The binder covered a surface of the crossover junction endodeoxyribonuclease RuvC, from the FCB group, that had three parts. One was a helical patch of the target, where V111, V112, F124, M125 and I129 lay beside the polar D120, Q121 and R128. Another was the turn between two strands, from D21 to D26. The third was the C-terminal tail, ending at R161.

Target sequence: MVVLGIDPGGSSTGFALLRSDRGSIDYIRSGAIRQSRNSSFAERLLAIHAGVAAILADGLVDEVAVEDVYQGVNPRTASRIGHVRGVVILAAAEAGVPVAEYPPNEVKSAVVGNGLASKDQVRFMVQRILSIGSRASTFDESDALAVAICHCHRSGTAAAR

Starting binder, a 92-residue minibinder with two helices facing the target: MSKKKKKLKKLEKKLDFLEFMFQFLNFLMIQVANAEWDLPKAIEKNGDSGSPSDIKFNEFLNFLLLFLTVIKKNVSKEYKKVEKKYKKIKKQ

Here is the predicted structure of the unmutated complex.
């Protein structure tokens, strides 16, 4: 199973690809969908849709995992993150790929064992768990990897029966 | 219970055990990585610059993470083997 993890809440939209095989989790690649600094929010959404669609185009991704909006952000930030998440979900639906959503505390708990862990600790844990050294060094990437790891743990053990 | 049903139940119990082993190994890897995360911070808080023993312990933690990774891969291979056998018998 190939999982695409998406972090919608960063300044760039982080993505990560992992292979899950019944609890074995292997790093494939990670990155961010970037746009120019002068891009409008609409142009950002277009870039995100195109970037996710491009990742899904080869038919190799089996499932998409997206981080949910957490409590405590202001309403404008929550709305903008919601629009990004909506675009990601749409791109997955167009490709026929199922989407799972995870609250931030569940993602952090799956990776660190602490739902309140810092971004630095999440990045450290992701890099060690996946044995990838210093790869995926941006928070956009490590947060996306954390979402994908969370999904691999929650889904990969239930499918055998 | 039929002979087929008994075989399938035995294989289901083995799959459940291997799934538990994955959860346990994932938990251990998280604990070891957290210990590796905490070690430099504990040394810094106590005013130490890191002794040779602390360096060797950090190297041991990294080795332990690699060792647990190998064990997880072996458990994954066994799970696939048992799952294939389960599906073959269920299909009969």
């Amino acid at each position: 199973m190939v999982v695409l993890g998406i972090d919608p809440g960063g300044s760039s939209t982080g993505f990560a690809l992992l292979r899950s095989d019944r609890g074995s989790i292997d790093y494939i690649r990670s990155g961010a969908i970037r746009q120019s600094r002068n891009s409008s929010f609409a142009e950002r959404l277009l870039a995100i849709h195109a970037g996710v669609a491009a990742i899904l185009a080869d038919g190799l991704v089996d499932e998409v995992a997206v981080e949910d909006v957490y409590q405590g952000v202001n309403p404008r930030t929550a709305s903008r993150i919601g629009h990004v998440r909506g675009v990601v979900i749409l791109a997955a639906a167009e490709a026929g790929v199922p989407v799972a959503e995870y609250p931030p505390n569940e993602v952090k708990s799956a990776v660190v064992g602490n739902g309140l862990a810092s971004k630095d600790q999440v990045r450290f844990m992701v890099q060690r768990i996946l044995s990838i050294g210093s790869r995926a060094s941006t928070f956009d990437e490590s947060d996306a990897l954390a979402v994908a790891i969370c999904h691999c743990h929650r889904s990969g053990t239930a499918a055998a029966r | 219970m039929s002979k087929k049903k008994k075989k399938l139940k035995k294989l289901e119990k083995k799959l459940d055990f291997l799934e538990f082993m994955f959860q346990f190994l994932n938990f251990l890897m998280i604990q070891v990585a957290n210990a590796e995360w905490d070690l430099p911070k504990a040394i810094e808080k106590n005013g130490d610059s890191g002794s040779p023993s602390d360096i060797k312990f950090n190297e041991f933690l990294n080795f332990l993470l690699l060792f647990l990774t190998v064990i997880k891969k072996n458990v994954s291979k066994e799970y696939k083997k048992v799952e294939k056998k389960y599906k073959k018998i269920k299909k009969q």

All structures and outcomes here were computed, not measured, with each mutation's effect inferred from the predicted interface. Every mutation was made in the binder, and each design was built on and compared with the reference, the best design up to that point.

The first design combined F22->Y, N34->M, E36->D and E83->Q, and was predicted to be very harmful. In the starting binder, F22 lay against target R22 and G23, N34 hydrogen-bonded to target V112 and Q121, and E36 and E83 formed salt bridges with target R128 and R22, respectively. The mutant could not be placed reliably on the target, and no single mutation could be blamed.

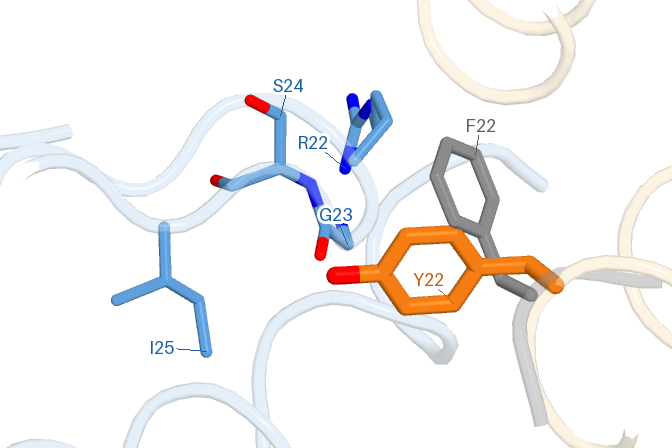
F22->Y laid onto the earlier pose near target R22 and G23, with the old side chain gray, the new one orange and target residues blue. Each close-up shows one of several predicted models, with close polar atoms joined by dashes; the discussion ignores those that don't recur across predictions.

F22->L, Q23->Y, I30->Y and K72->A together were predicted to be harmful. Binder I30 had rested on the hydrophobic V112 and M125 of the target, while Q23 and K72 only grazed target T157 and G23. A tyrosine might have crowded position 30, but with four mutations and an uncertain pose, that remained a guess.

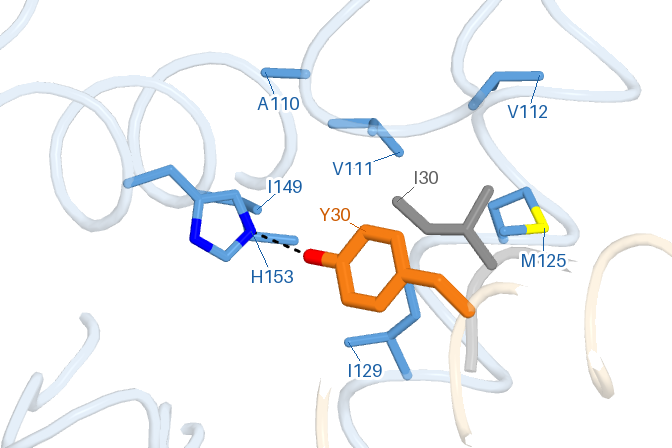
I30->Y among target residues including V112, M125 and I129.

E36->Q was predicted to be helpful and became the reference. Glutamine, similar in size to glutamate but uncharged, kept the contact with target F124 and gave up the salt bridge to target R128. A neutral amide may be easier to bury beside an aromatic ring, though the contacts alone did not explain the gain.

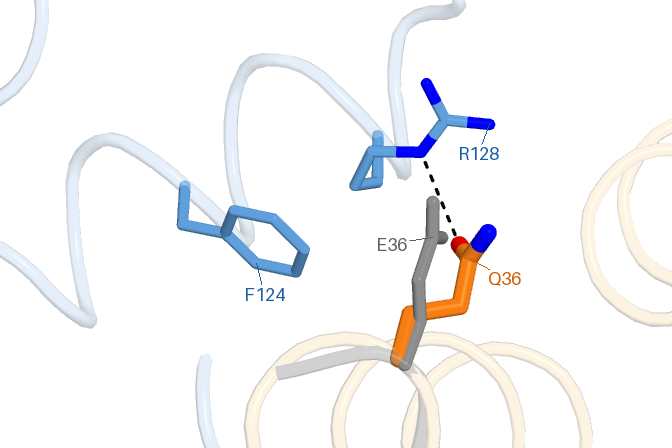
E36->Q beside target F124 and R128.

The prediction for E19->V, in the first helix, was harmful. Glutamate had only brushed T157 in the target's tail, and valine sat more closely against it. Closer contact was evidently not enough, perhaps because this site suited a longer, polar side chain.

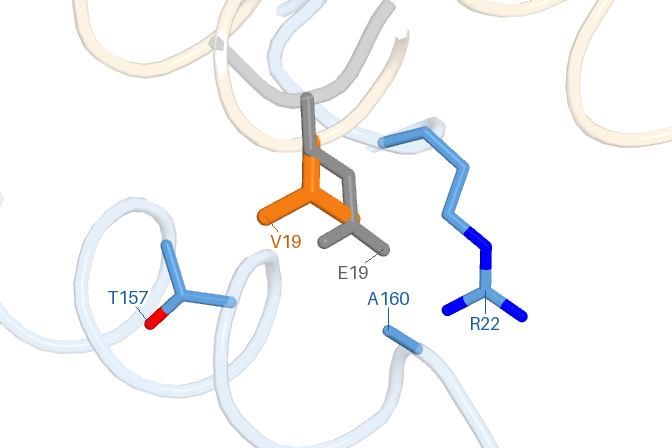
E19->V with target R22, T157 and A160.

Y79->W, in the second helix, came out as harmless in the prediction, with no clear gain. Tyrosine had both leaned on target R22 and hydrogen-bonded to it. Tryptophan lost that bond but kept the contact and reached target A160, so the two effects may have cancelled. The reference kept its tyrosine.

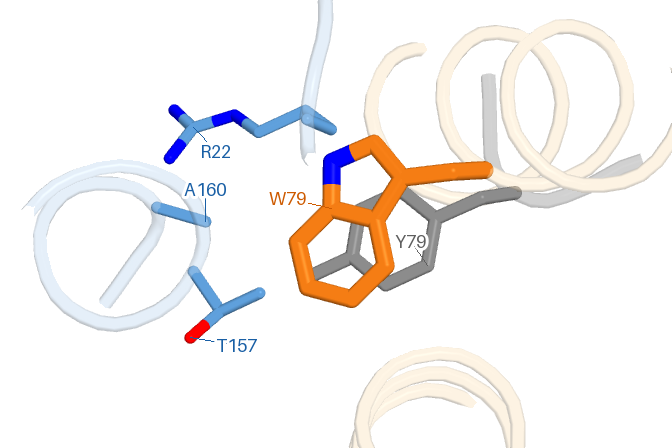
Y79->W near target R22, T157 and A160.

F22->V was predicted to be helpful and was carried forward alongside Q36. Where phenylalanine had pressed against target R22 and G23, valine touched them only lightly. Nearby, binder S76 moved its hydrogen bond from the backbone of target D21 to that of S24, and binder K80 settled against D21. A smaller side chain may have let the target's turn fit better against the second helix.

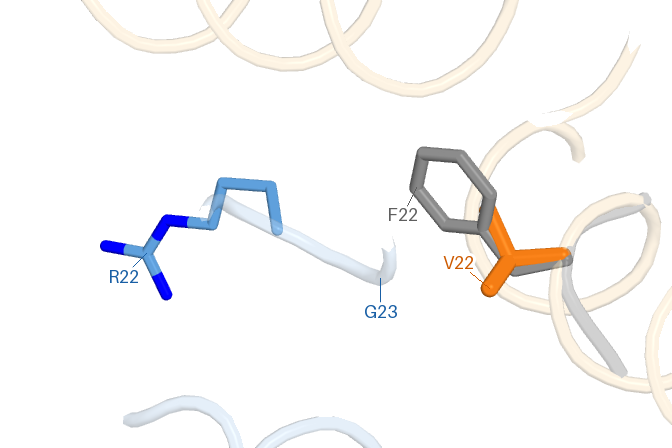
F22->V facing target R22 and G23.

E12->S was predicted to be neutral and was not kept. Binder position 12 had made a backbone hydrogen bond with target R161, and with serine only a faint contact remained. That bond to the very end of the tail seemed to matter little here.

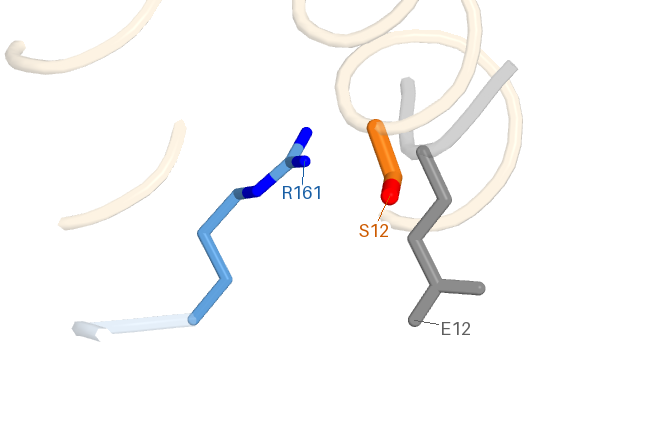
E12->S next to target R161.

For V70->Q, the prediction was again harmless, and the reference stood. Neither valine nor glutamine made lasting contact with the target from this second-helix position, which probably explained why the interface tolerated a switch from hydrophobic to polar.

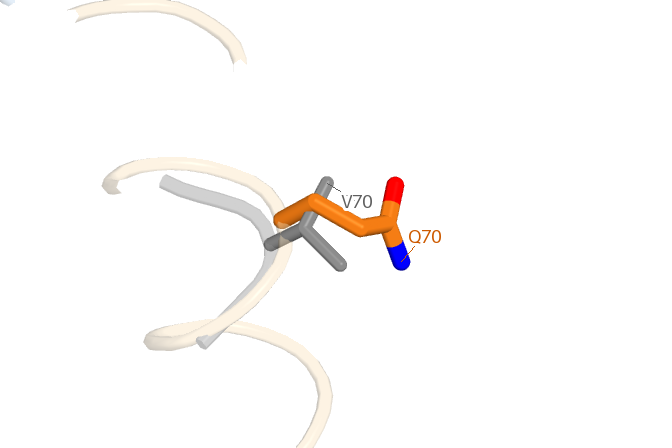
V70->Q, with no target residue close enough to be drawn.

The combination of L65->V, K72->A, Y79->H and E83->M was predicted to be severely harmful. Valine at 65 had a weaker hold on target R128, alanine at 72 lost the hydrogen bond to the backbone of target G23, and methionine at 83 could not form the salt bridge with target R22. Histidine at 79 still lay against R22. Binder K80 also lost its salt bridge with target D21, while S76 and Y86 gained contacts. The second helix seemed to have loosened at several points, with no one mutation isolated as the cause.

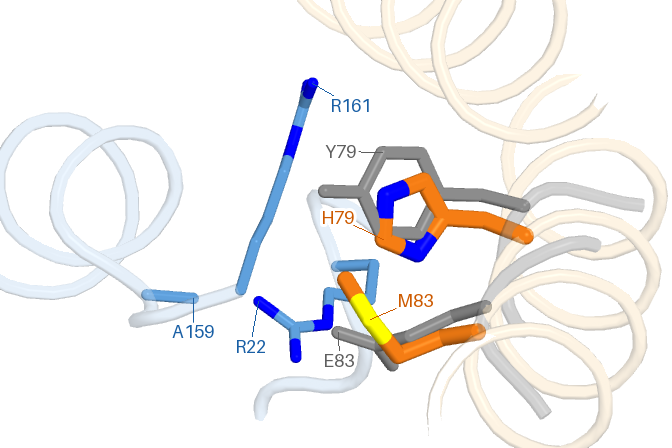
Y79->H and E83->M with target R22, A159 and R161.

W37->S was predicted to be very harmful. The tryptophan, on the first helix, had spread across target D120, Q121 and F124, and without it no dependable pose emerged. Serine offered almost none of that broad, flat surface, which suggested that the ring served as an anchor.

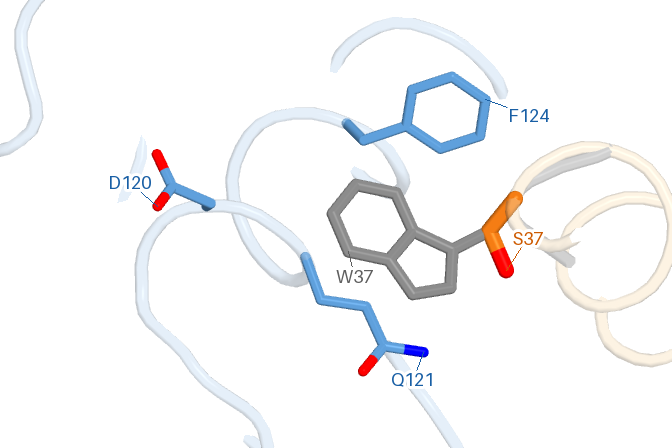
W37->S laid onto the earlier pose, with target D120, Q121 and F124.

Q36->R also proved strongly harmful in the prediction. In the reference, glutamine lay against target F124 and hydrogen-bonded to target R128, whereas the mutant's placement was uncertain. Arginine would have brought a long, positive side chain next to R128, so repulsion or crowding was a plausible cause. Of the residues compared singly here, neutral glutamine did better than either charge.

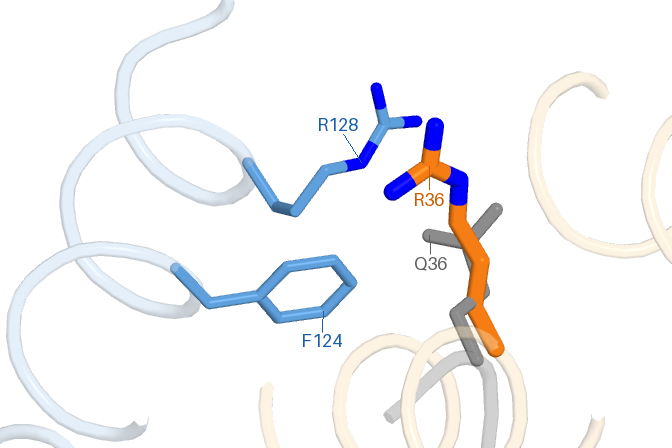
Q36->R laid onto the earlier pose, beside target F124 and R128.

I30->L was predicted to be harmful. Both isomers touched target V111, V112 and M125, so the contacts did not account for the loss. Isoleucine branches closer to the backbone than leucine does, and that shape may have fitted this hydrophobic patch more snugly.

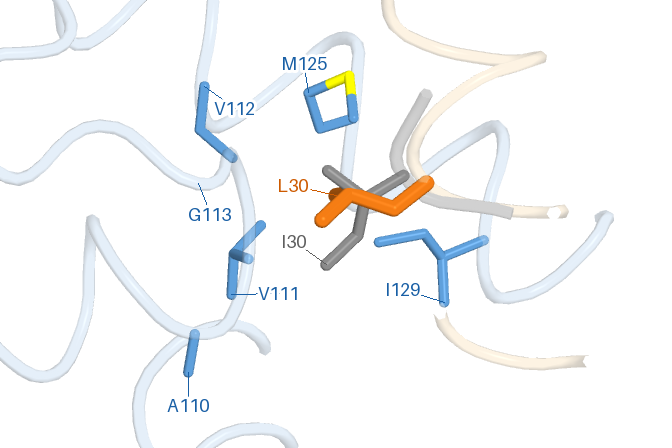
I30->L among target residues including V111, V112 and M125.

K90->R made no appreciable predicted difference and was set aside. This position near the binder's C-terminus did not consistently touch the target with either residue, and the mutation preserved the positive charge.

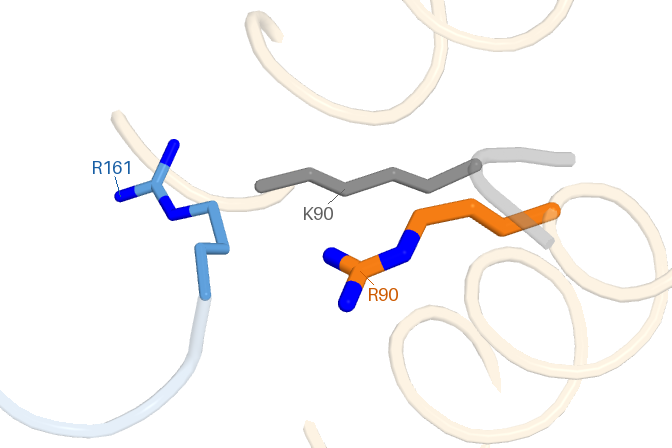
K90->R with target R161.

The predicted effect of N34->Q was harmful. Asparagine had hydrogen-bonded to the backbone of target V112 and to target Q121 while resting on target M125. Glutamine kept only the bond to Q121. Its extra methylene probably carried the amide beyond the spot from which it could serve both partners.

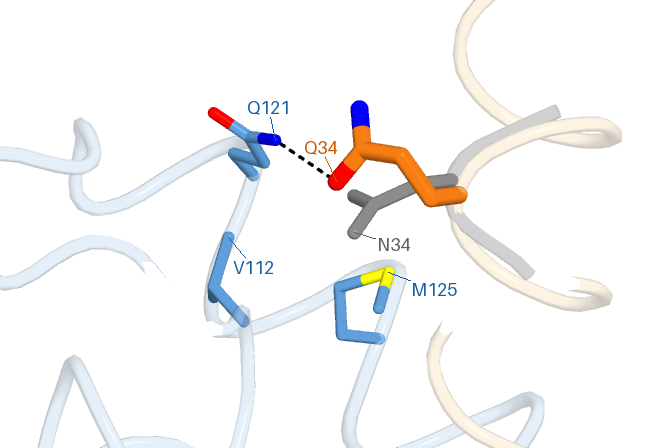
N34->Q with target V112, Q121 and M125.

L15->F was predicted to be harmless, without displacing the reference. Leucine had leaned on target R161, and phenylalanine leaned on the neighbouring A160 instead. Binder K87 also ceased to sit near the like-charged target R22. The tail appeared able to accept either hydrophobic side chain.

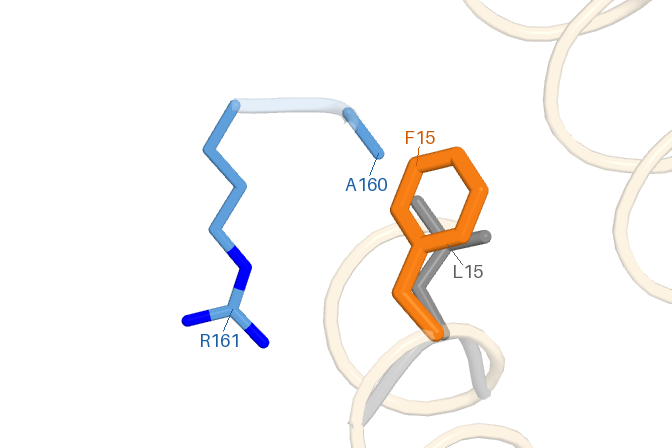
L15->F near target A160 and R161.

W37->T was predicted to be highly harmful. As with serine, removing the ring from target D120, Q121 and F124 left the binder without a trustworthy pose. Threonine's additional methyl group was apparently far too little to replace it.

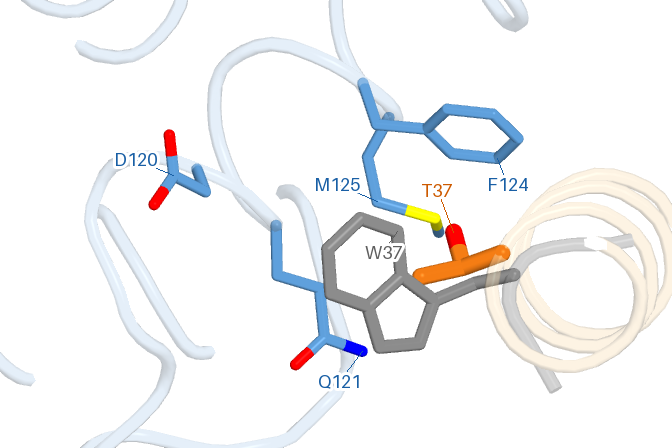
W37->T laid onto the earlier pose, with target D120, Q121, F124 and M125.

With S76->Y, the predicted effect was neutral, and serine was retained. Serine had hydrogen-bonded to the backbone of target R22 and S24, while tyrosine bonded to target D21 and lay against D21 and S24. Elsewhere, binder N26 and Y79 gained hydrogen bonds to the target's turn, but binder K72 lost its own and I30 slipped off target V112. The gains and losses seemed to balance.

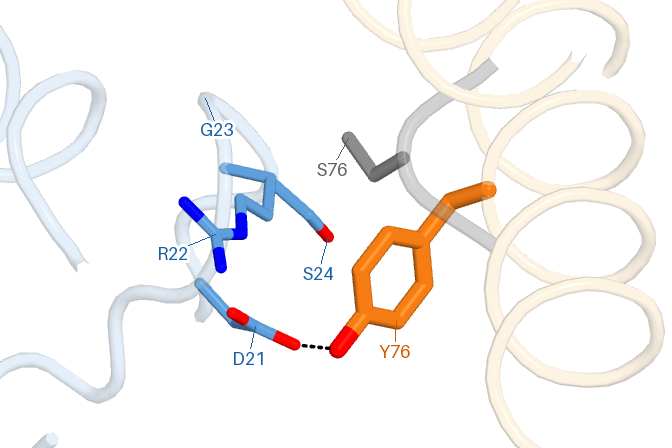
S76->Y at the turn formed by target D21, R22, G23 and S24.

E12->S, K13->A, L15->I and Y79->W were together predicted to be helpful, giving a new reference. Serine at 12 kept the backbone hydrogen bond to target R161 and added further bonding and contact there. Isoleucine at 15 lay against R161 as leucine had, and position 13 stayed clear of the target. Tryptophan at 79 extended from target R22 to T157 and A158, and the unchanged binder E19 gained a hydrogen bond to the A158 backbone. A firmer hold on the tail was a plausible explanation. Yet E12->S and Y79->W had each been neutral alone, the latter on an earlier reference, so no single mutation could take the credit.

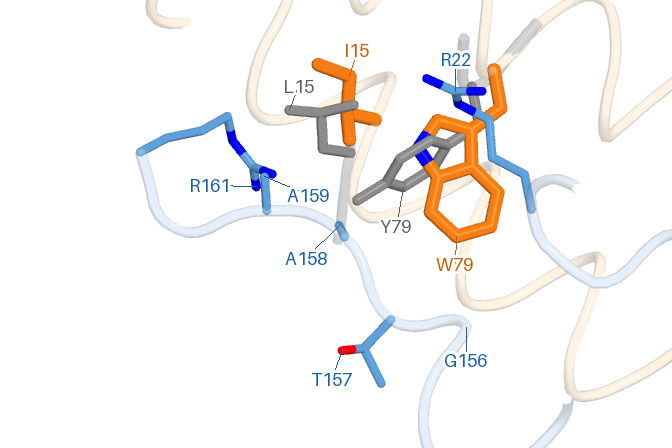
Y79->W and L15->I with target residues including R22, T157, A158 and R161.

That design was the best overall, with a confidently modelled interface and a large predicted improvement over the start. It carried E12->S, K13->A, L15->I, F22->V, E36->Q and Y79->W.

Final binder: MSKKKKKLKKLSAKIDFLEFMVQFLNFLMIQVANAQWDLPKAIEKNGDSGSPSDIKFNEFLNFLLLFLTVIKKNVSKEWKKVEKKYKKIKKQ

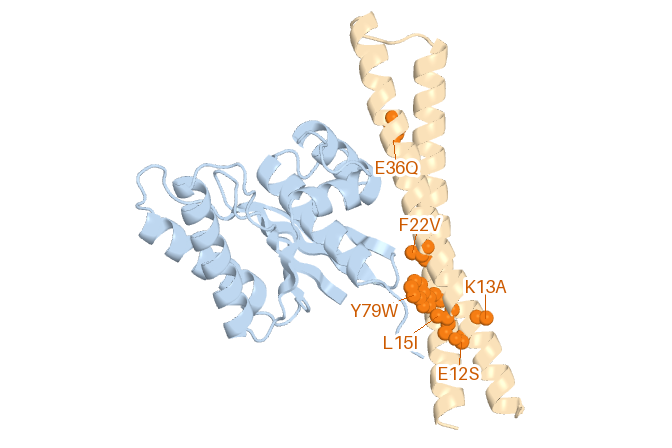
The whole final complex, with the target pale blue, the binder pale orange and side chains that differ from the start shown as orange spheres.

On the target's helical patch, the predictions favored a closely fitted first helix: the large ring of W37 over target D120, Q121 and F124, the branched I30 on target V112 and M125, the short amide of N34 bridging target V112 and Q121, and a neutral Q36 beside target F124. They argued against small residues at 37, a charge at 36, especially a positive one, and even conservative changes such as leucine at 30 or glutamine at 34.

At the target's turn, they favored valine over phenylalanine at binder position 22, with tyrosine or tryptophan at 79 against target R22. Binder K72 and E83 supplied polar contacts there and, like L65 on target R128, looked worth keeping, although they were only mutated in groups. Along the tail, the predictions preferred binder E19 to valine and favored S12, I15 and W79 as part of a combination, while the mutations at 70 and 90, away from the interface, offered no gain.